User: The target is a Nitrosopumilus output domain-containing protein from Acidilobus: MLERGLRRAALGLLADLEVYFRETVGRGFVQYLMEDPVRAYRLAASRYPESLVRAALRAALRLGLGASSADVELAVEMLSTGIPSKFLALLNRAAQ

The starting binder is a nanobody, numbered sequentially along its chain: QVQLQESGGGLVQAGGSLRLSCAASGGTRKPLDMGWFRQAPGKEREFVAASNRLLGFTYYADSVRGRFTISRDNAKNTVYLEMNSLKPEDTAVYYCAARTLIKQGLYDPEKYDFWGQGTQVTVSS

Backbone model:
């Protein structure tokens, strides 16, 4: 129940982020994340608790790209420190 | 590697429309981001629009949003730029650009690996 509640909150945040980004930068969160992933992370974390933003990103990467738990953890951790390279590598792998 | 062939430029009156095409051929990987930059005399090459193959997102410079539409035909590996409500400020050489990997710097010409030779668009008042 608690774990399911946290997962639901993370997925609900993705919907909130889409609205927030459309209102703030004129395009949805996922689209902006692909454009400038570091700035997308920073903007999301400036509005919402960082732990929840990380959980939402992990959920999006696992569900959207089918990426492994280890890859997802590393990509989100690196984004949080301003390093987009692992996130971009996951996108490029999925594009193949 | 990837070769880009532009077509469709020309002279048009303000308020008119024009359609540019860019066909990609060659290379071992299909371009992932394809788009357009432009360069007016005495100015730096600037981003116009791009299309991403992975999720189908399109991106536009603020100066062209609502007037220009980028689209692609994946069967022909071709992108199109439909330019409507053209203004004299749109006068430039338009370059097709492509890259086979998603990179940060979507708006930065240095982040694109393949370029066409350019096609002139002239908008008279």
């Amino acid at each position: 129940m608690l774990e399911r509640g946290l997962r639901r909150a993370a997925l609900g945040l993705l919907a909130d982020l889409e609205v927030y980004f459309r209102e703030t930068v004129g395009r949805g969160f996922v689209q902006y994340l692909m454009e400038d992933p570091v700035r997308a992370y920073r903007l999301a974390a400036s509005r919402y608790p960082e732990s929840l933003v990380r959980a939402a990103l992990r959920a999006a990467l696992r569900l959207g790209l089918g990426a492994s738990s280890a890859d997802v953890e590393l990509a989100v951790e690196m984004l949080s420190t301003g390093i987009p390279s692992k996130f971009l590598a996951l996108l490029n792998r999925a594009a193949q | 590697q990837v070769q880009l062939q532009e077509s469709g430029g020309g002279l048009v009156q303000a308020g008119g429309s024009l359609r540019l095409s860019c066909a990609a051929s060659g290379g071992t990987r299909k371009p992932l981001d394809m788009g357009w930059f432009r360069q007016a005399p005495g100015k730096e090459r600037e981003f116009v629009a791009a299309s991403n193959r992975l999720l189908g997102f399109t991106y536009y410079a603020d100066s062209v949003r609502g007037r220009f539409t980028i689209s692609r035909d994946n069967a022909k590996n071709t992108v199109y730029l439909e330019m409507n409500s053209l203004k004299p400020e749109d006068t430039a050489v338009y370059y097709c650009a492509a890259r086979t990997l998603i990179k940060q710097g979507l708006y930065d010409p240095e982040k694109y690996d393949f370029w066409g030779q350019g096609t002139q668009v002239t908008v008279s008042s």

How does it sit?

Advisor: Everything said here about structures and binding comes from computation, not measurement. The binder lies against a largely helical surface. In CDR2, Phe57 covers target Val30, Gln31 and Met34, while Thr58 and Tyr59 hydrogen-bond to Gln31. In CDR3, Ile102 rests on target Leu91 and makes a backbone hydrogen bond to Asn92, and Tyr107 hydrogen-bonds to target Glu35. Each round mutates the parent sequence, the best design so far.

User: True or false: serine in place of Arg29, valine in place of Arg53, histidine in place of Thr58 and alanine in place of Tyr59 would boost affinity.

Advisor: False; predicted affinity goes down. Positions 58 and 59 lose their hydrogen bonds to target Gln31, and alanine cannot replace the ring that lay across Gln31 and Glu35. Those losses probably matter most, since both arginines only grazed the target.

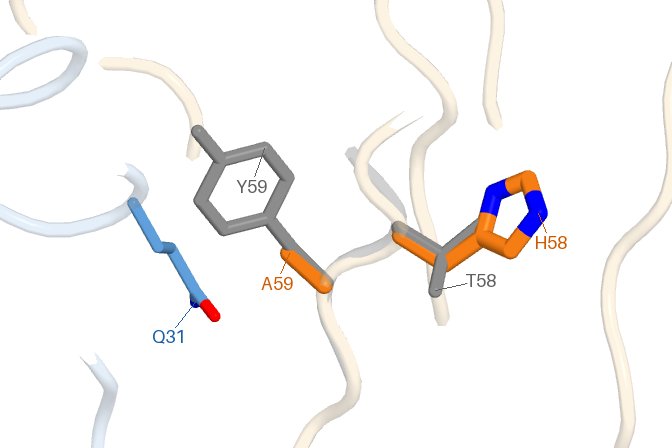
Alanine in place of Tyr59 and histidine in place of Thr58 near target Gln31, with old side chains gray, new ones orange and target residues blue. Only one of the repeated predictions is pictured each time, with dashes for its possible hydrogen bonds; the text counts only contacts that most of the models share.

User: Describe how the variant with phenylalanine in place of Leu54 binds.

Advisor: It is predicted to bind far more weakly than the parent sequence. This CDR2 leucine rests on target Ala95, whereas the variant finds no reliable pose. The ring may fit poorly in these surroundings, though no contacts show why.

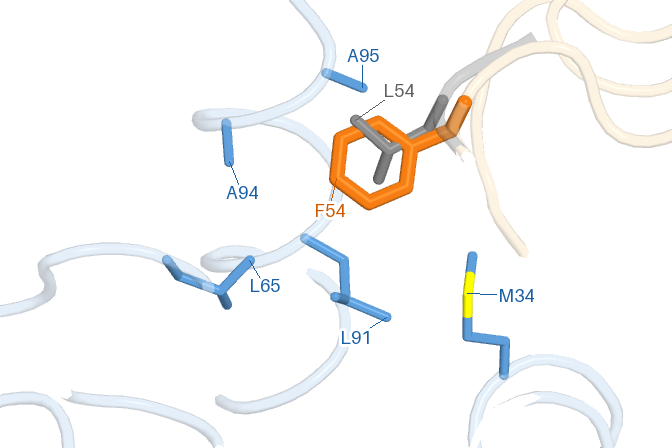
Phenylalanine in place of Leu54, with target Met34, Leu65, Leu91, Ala94 and Ala95.

User: Should threonine in place of Arg53, arginine in place of Phe57, arginine in place of Leu101 and valine in place of Tyr107 make binding worse?

Advisor: Yes, far worse in the prediction, with no dependable placement. A charge replaces the ring covering target Val30 and Met34, and valine cannot hydrogen-bond to Glu35. Either could hurt, but the four mutations cannot be separated.

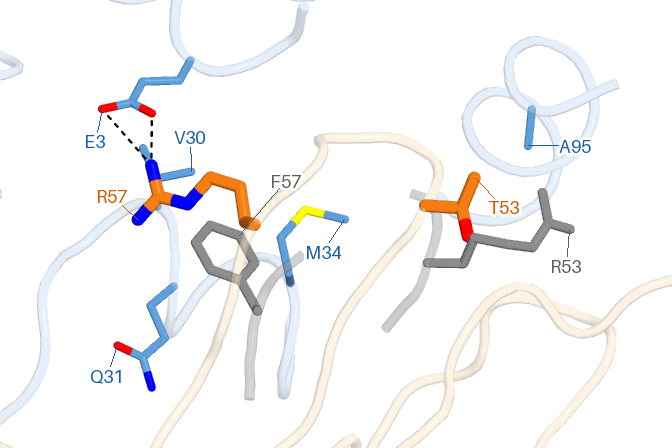
Arginine in place of Phe57 and threonine in place of Arg53, with target Val30, Gln31, Met34 and Ala95.

User: What's the likely effect of valine in place of Tyr59, valine in place of Leu101 and methionine in place of Tyr107?

Advisor: A large predicted loss, and the pose becomes uncertain. Both tyrosines lay against target Glu35 and supplied hydrogen bonds. Their nonpolar replacements plausibly leave that acid without a suitable partner.

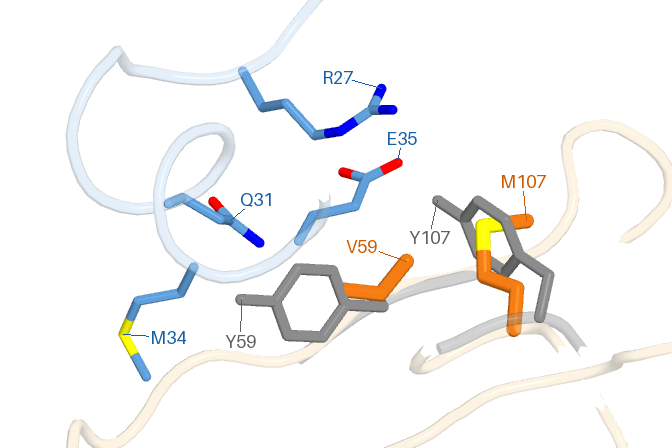
Valine in place of Tyr59 and methionine in place of Tyr107, near target Gln31, Met34 and Glu35.

User: Could tyrosine in place of Phe57, valine in place of Leu101 and glycine in place of Tyr107 cost the binder some grip?

Advisor: Yes, the modelled grip loosens sharply, leaving no convincing pose. Glycine removes the side chain that bonded to target Glu35, and tyrosine brings a hydroxyl to the greasy patch around Val30 and Met34. Which matters more is unresolved.

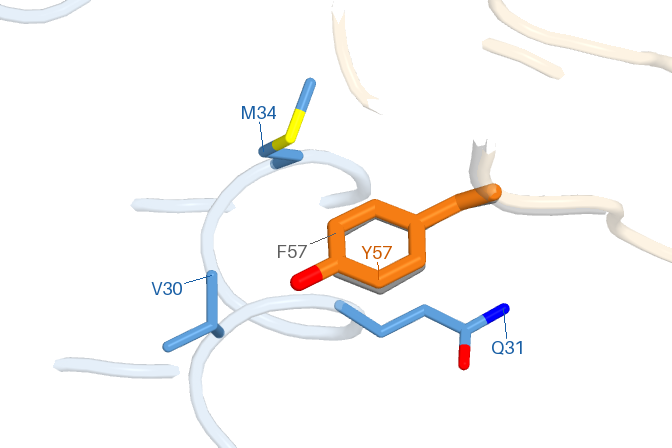
Tyrosine in place of Phe57, with target Val30, Gln31 and Met34.

User: Does combining lysine in place of Leu32, phenylalanine in place of Leu54, phenylalanine in place of Tyr59 and leucine in place of Ile102 enhance binding?

Advisor: No, it reduces predicted binding. The binder's Phe54 now settles on target Ala94 and Ala95, Lys32 still meets Ala95, and Leu102 adds contact with Met34 and Asn92. But Phe59 lacks the hydroxyl that bonded to target Gln31's backbone, which may outweigh the added packing.

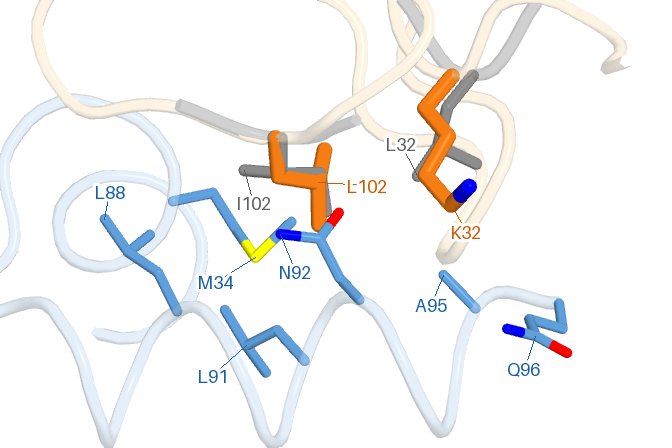
Leucine in place of Ile102 and lysine in place of Leu32, near target Met34, Leu91, Asn92 and Ala95.

User: True or false: arginine in place of Asn52 would raise affinity.

Advisor: True, computed affinity goes up. This CDR2 asparagine only brushed target Met34. Arginine lies against that residue and hydrogen-bonds to its backbone, so extra reach with a donor at the tip seems to help. This becomes the parent sequence.

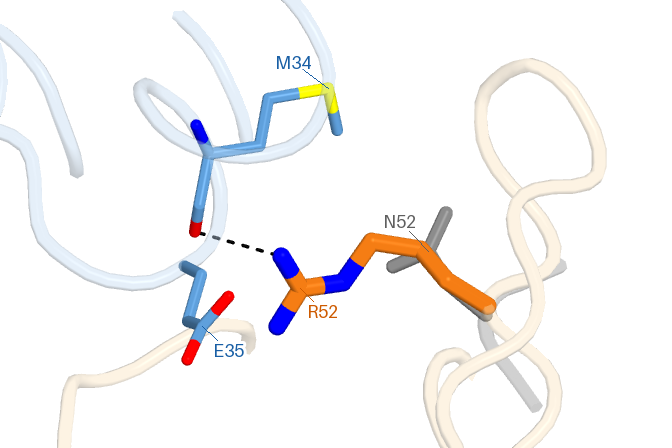
Arginine in place of Asn52, with target Met34 and Glu35.

User: How does binding compare with tyrosine in place of Thr58, histidine in place of Leu101 and leucine in place of Ile102?

Advisor: It is predicted to be weaker than the parent sequence's. The backbone hydrogen bonds from position 58 to target Gln31 and from 102 to target Asn92 survive, and His101 makes fuller contact with Asn92. The contacts do not explain the drop.

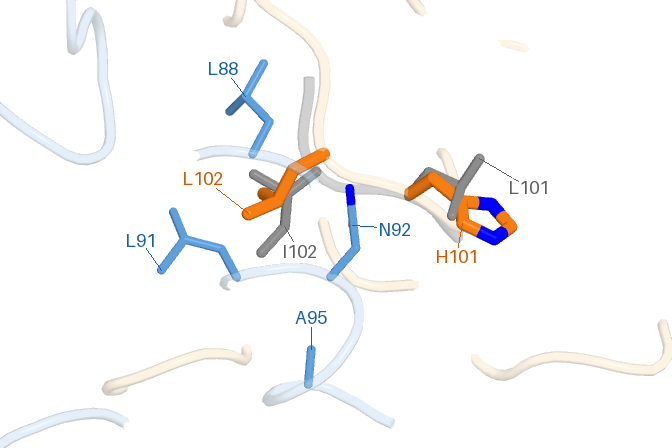
Leucine in place of Ile102 and histidine in place of Leu101, near target Leu88, Leu91 and Asn92.

User: Should a variant with threonine in place of Arg52, glutamate in place of Leu54 and asparagine in place of Phe57 bind worse?

Advisor: Yes, it is expected to bind far worse, and it cannot be placed reliably. All three original residues touched target Met34, and Leu54 also met Leu91 in this parent sequence. Polar replacements probably cover that hydrophobic surface poorly.

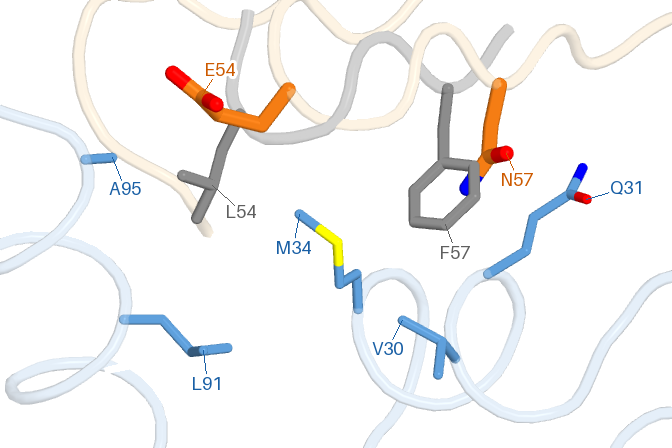
Glutamate in place of Leu54 and asparagine in place of Phe57, near target Val30, Met34 and Leu91.

User: What would glutamate in place of Leu32, glycine in place of Leu55, tryptophan in place of Tyr59 and arginine in place of Leu101 likely do?

Advisor: They bring a predicted gain. The binder's Trp59 spans target Gln31, Met34 and Glu35, trading the hydrogen bond to Gln31 for one to Glu35. Arg101 leans on target Asn92, and Arg53 now bonds to the backbone of Ala95, while Glu32 and Gly55 make little or no contact. The broader ring may help, but no mutation is isolated. All four enter the parent sequence.

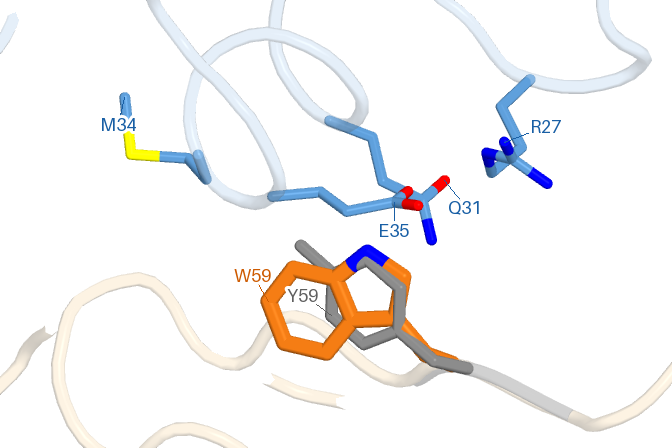
Tryptophan in place of Tyr59, with target Gln31, Met34 and Glu35.

User: Could leucine in place of Arg52 loosen the grip?

Advisor: Yes, the predicted grip loosens greatly, with no trustworthy pose. Arginine was hydrogen-bonding to target Met34's backbone, which a leucine side chain cannot do. Together with its earlier gain over asparagine, this suggests the position favors a long donor.

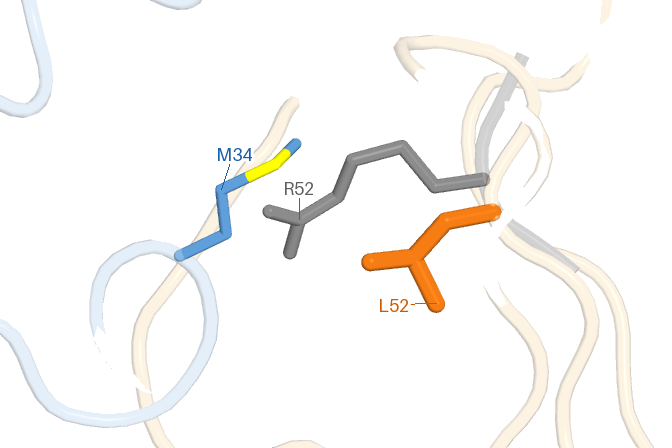
Leucine in place of Arg52, beside target Met34.

User: Does binding improve with leucine in place of Trp59, threonine in place of Arg101 and tyrosine in place of Ile102?

Advisor: No, modelled binding falls steeply and no clear pose emerges. Leucine gives up tryptophan's breadth and its bond to target Glu35, threonine has less reach toward Asn92, and tyrosine may crowd Leu91. Any of these could contribute.

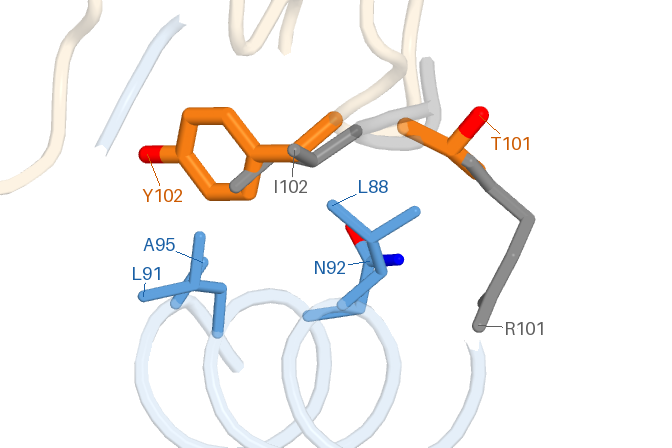
Tyrosine in place of Ile102 and threonine in place of Arg101, near target Leu88, Leu91 and Asn92.

User: True or false: aspartate in place of Thr58, valine in place of Ile102 and glutamine in place of Tyr107 would boost affinity.

Advisor: False; predicted affinity drops. The hydrogen bonds at all three positions persist, but Val102 no longer nestles against target Asn92, nor Gln107 against target Glu35. Thinner packing is a plausible cause.

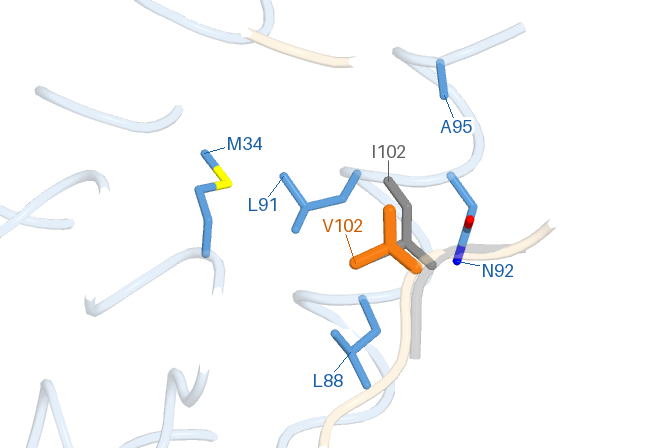
Valine in place of Ile102, near target Met34, Leu91 and Asn92.

User: Describe binding with arginine in place of Lys30, phenylalanine in place of Leu54 and arginine in place of Tyr107.

Advisor: It is predicted to be tighter than the parent sequence's. The binder's Arg107 forms a salt bridge with target Glu35, despite nearing the like charge of target Arg27. Phe54 keeps target Ala94 and Ala95 and exchanges Leu91 for Leu65, while CDR1's Arg30 makes no lasting contact. Trp59 also bonds to target Gln31's backbone, and Leu106 meets Glu35. Phenylalanine alone fared badly earlier, so its fit probably depends on its neighbors. All three mutations carry forward, with no way to divide the credit.

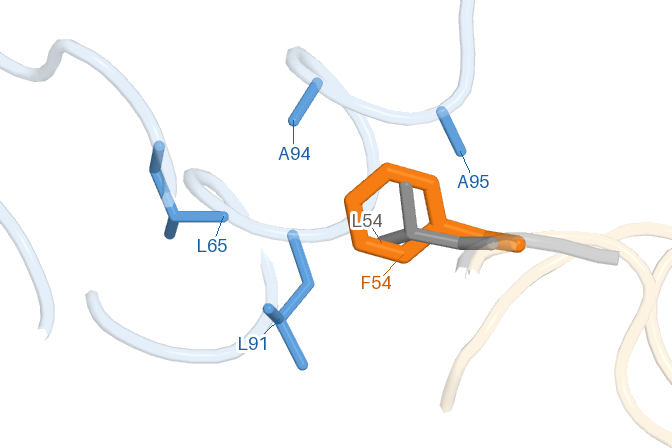
Phenylalanine in place of Leu54, with target Leu65, Leu91, Ala94 and Ala95.

User: Should histidine in place of Leu106 make binding worse?

Advisor: Yes, far worse by prediction. Histidine still touches target Glu35 from CDR3, but Arg107 loses its packing there and Trp59 its bond to target Gln31. The ring seems to unsettle nearby residues, though these shifts only partly explain so large a loss.

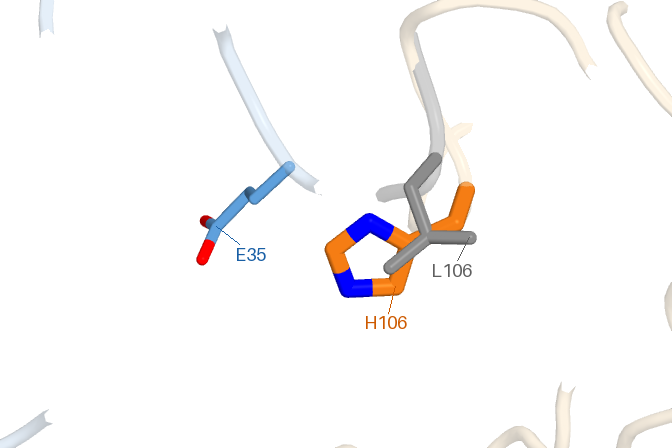
Histidine in place of Leu106, beside target Glu35.

User: What's the likely effect of glutamate in place of Asp113?

Advisor: No real change is predicted. Neither acid makes sustained contact with the target from this CDR3 position, and the charge is the same. The parent sequence stays.

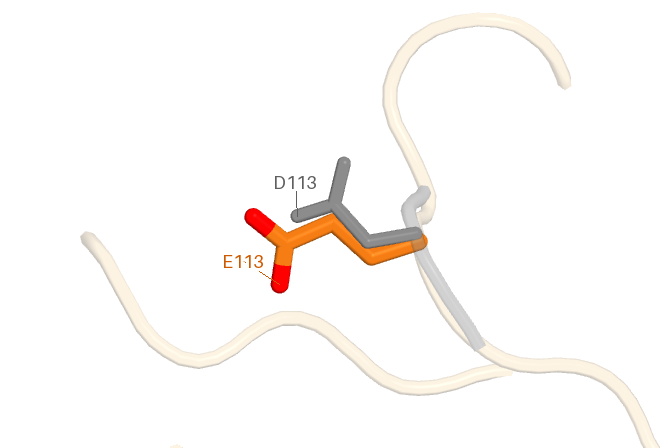
Glutamate in place of Asp113, with no target residue close enough to draw.

User: Which design comes out best overall?

Advisor: The one from round fourteen, with a confidently modelled interface and far better predicted binding than the start. It carries Arg30, Glu32, Arg52, Phe54, Gly55, Trp59, Arg101 and Arg107: QVQLQESGGGLVQAGGSLRLSCAASGGTRRPEDMGWFRQAPGKEREFVAASRRFGGFTWYADSVRGRFTISRDNAKNTVYLEMNSLKPEDTAVYYCAARTRIKQGLRDPEKYDFWGQGTQVTVSS

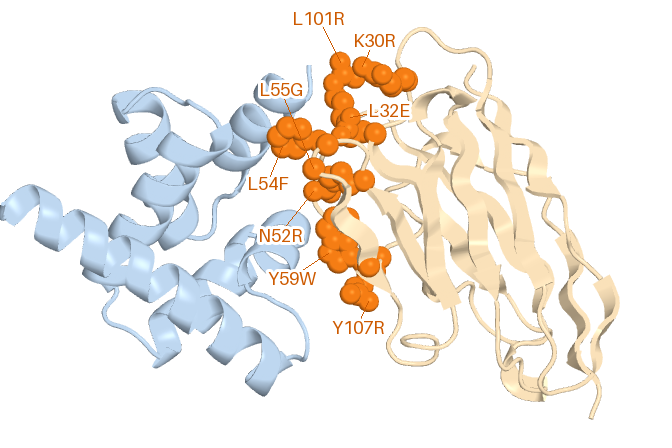
The final complex, with the target pale blue, the binder pale orange and side chains that differ from the start as orange spheres.

User: What does this target want from a binder?

Advisor: The predictions favor an interface carried by CDR2 and CDR3. In CDR2, that means arginine at 52 reaching target Met34's backbone, phenylalanine at 57 covering Val30 and Met34, and a broad, hydrogen-bonding aromatic at 59 across Gln31 and Glu35. Thr58 holds target Gln31 through a backbone bond, Arg53 bonds to Ala95, and 54 suits a hydrophobic side chain, with phenylalanine only in the right surroundings.

In CDR3, they favor isoleucine at 102 against target Leu91 and Asn92, leucine at 106, and a large donor such as arginine at 107 for target Glu35.

They disfavor leucine at 52 and histidine at 106, each tested alone. Less certainly, because the evidence comes from combined mutations, they disfavor polar residues at 57 and small or purely nonpolar ones at 59 and 107.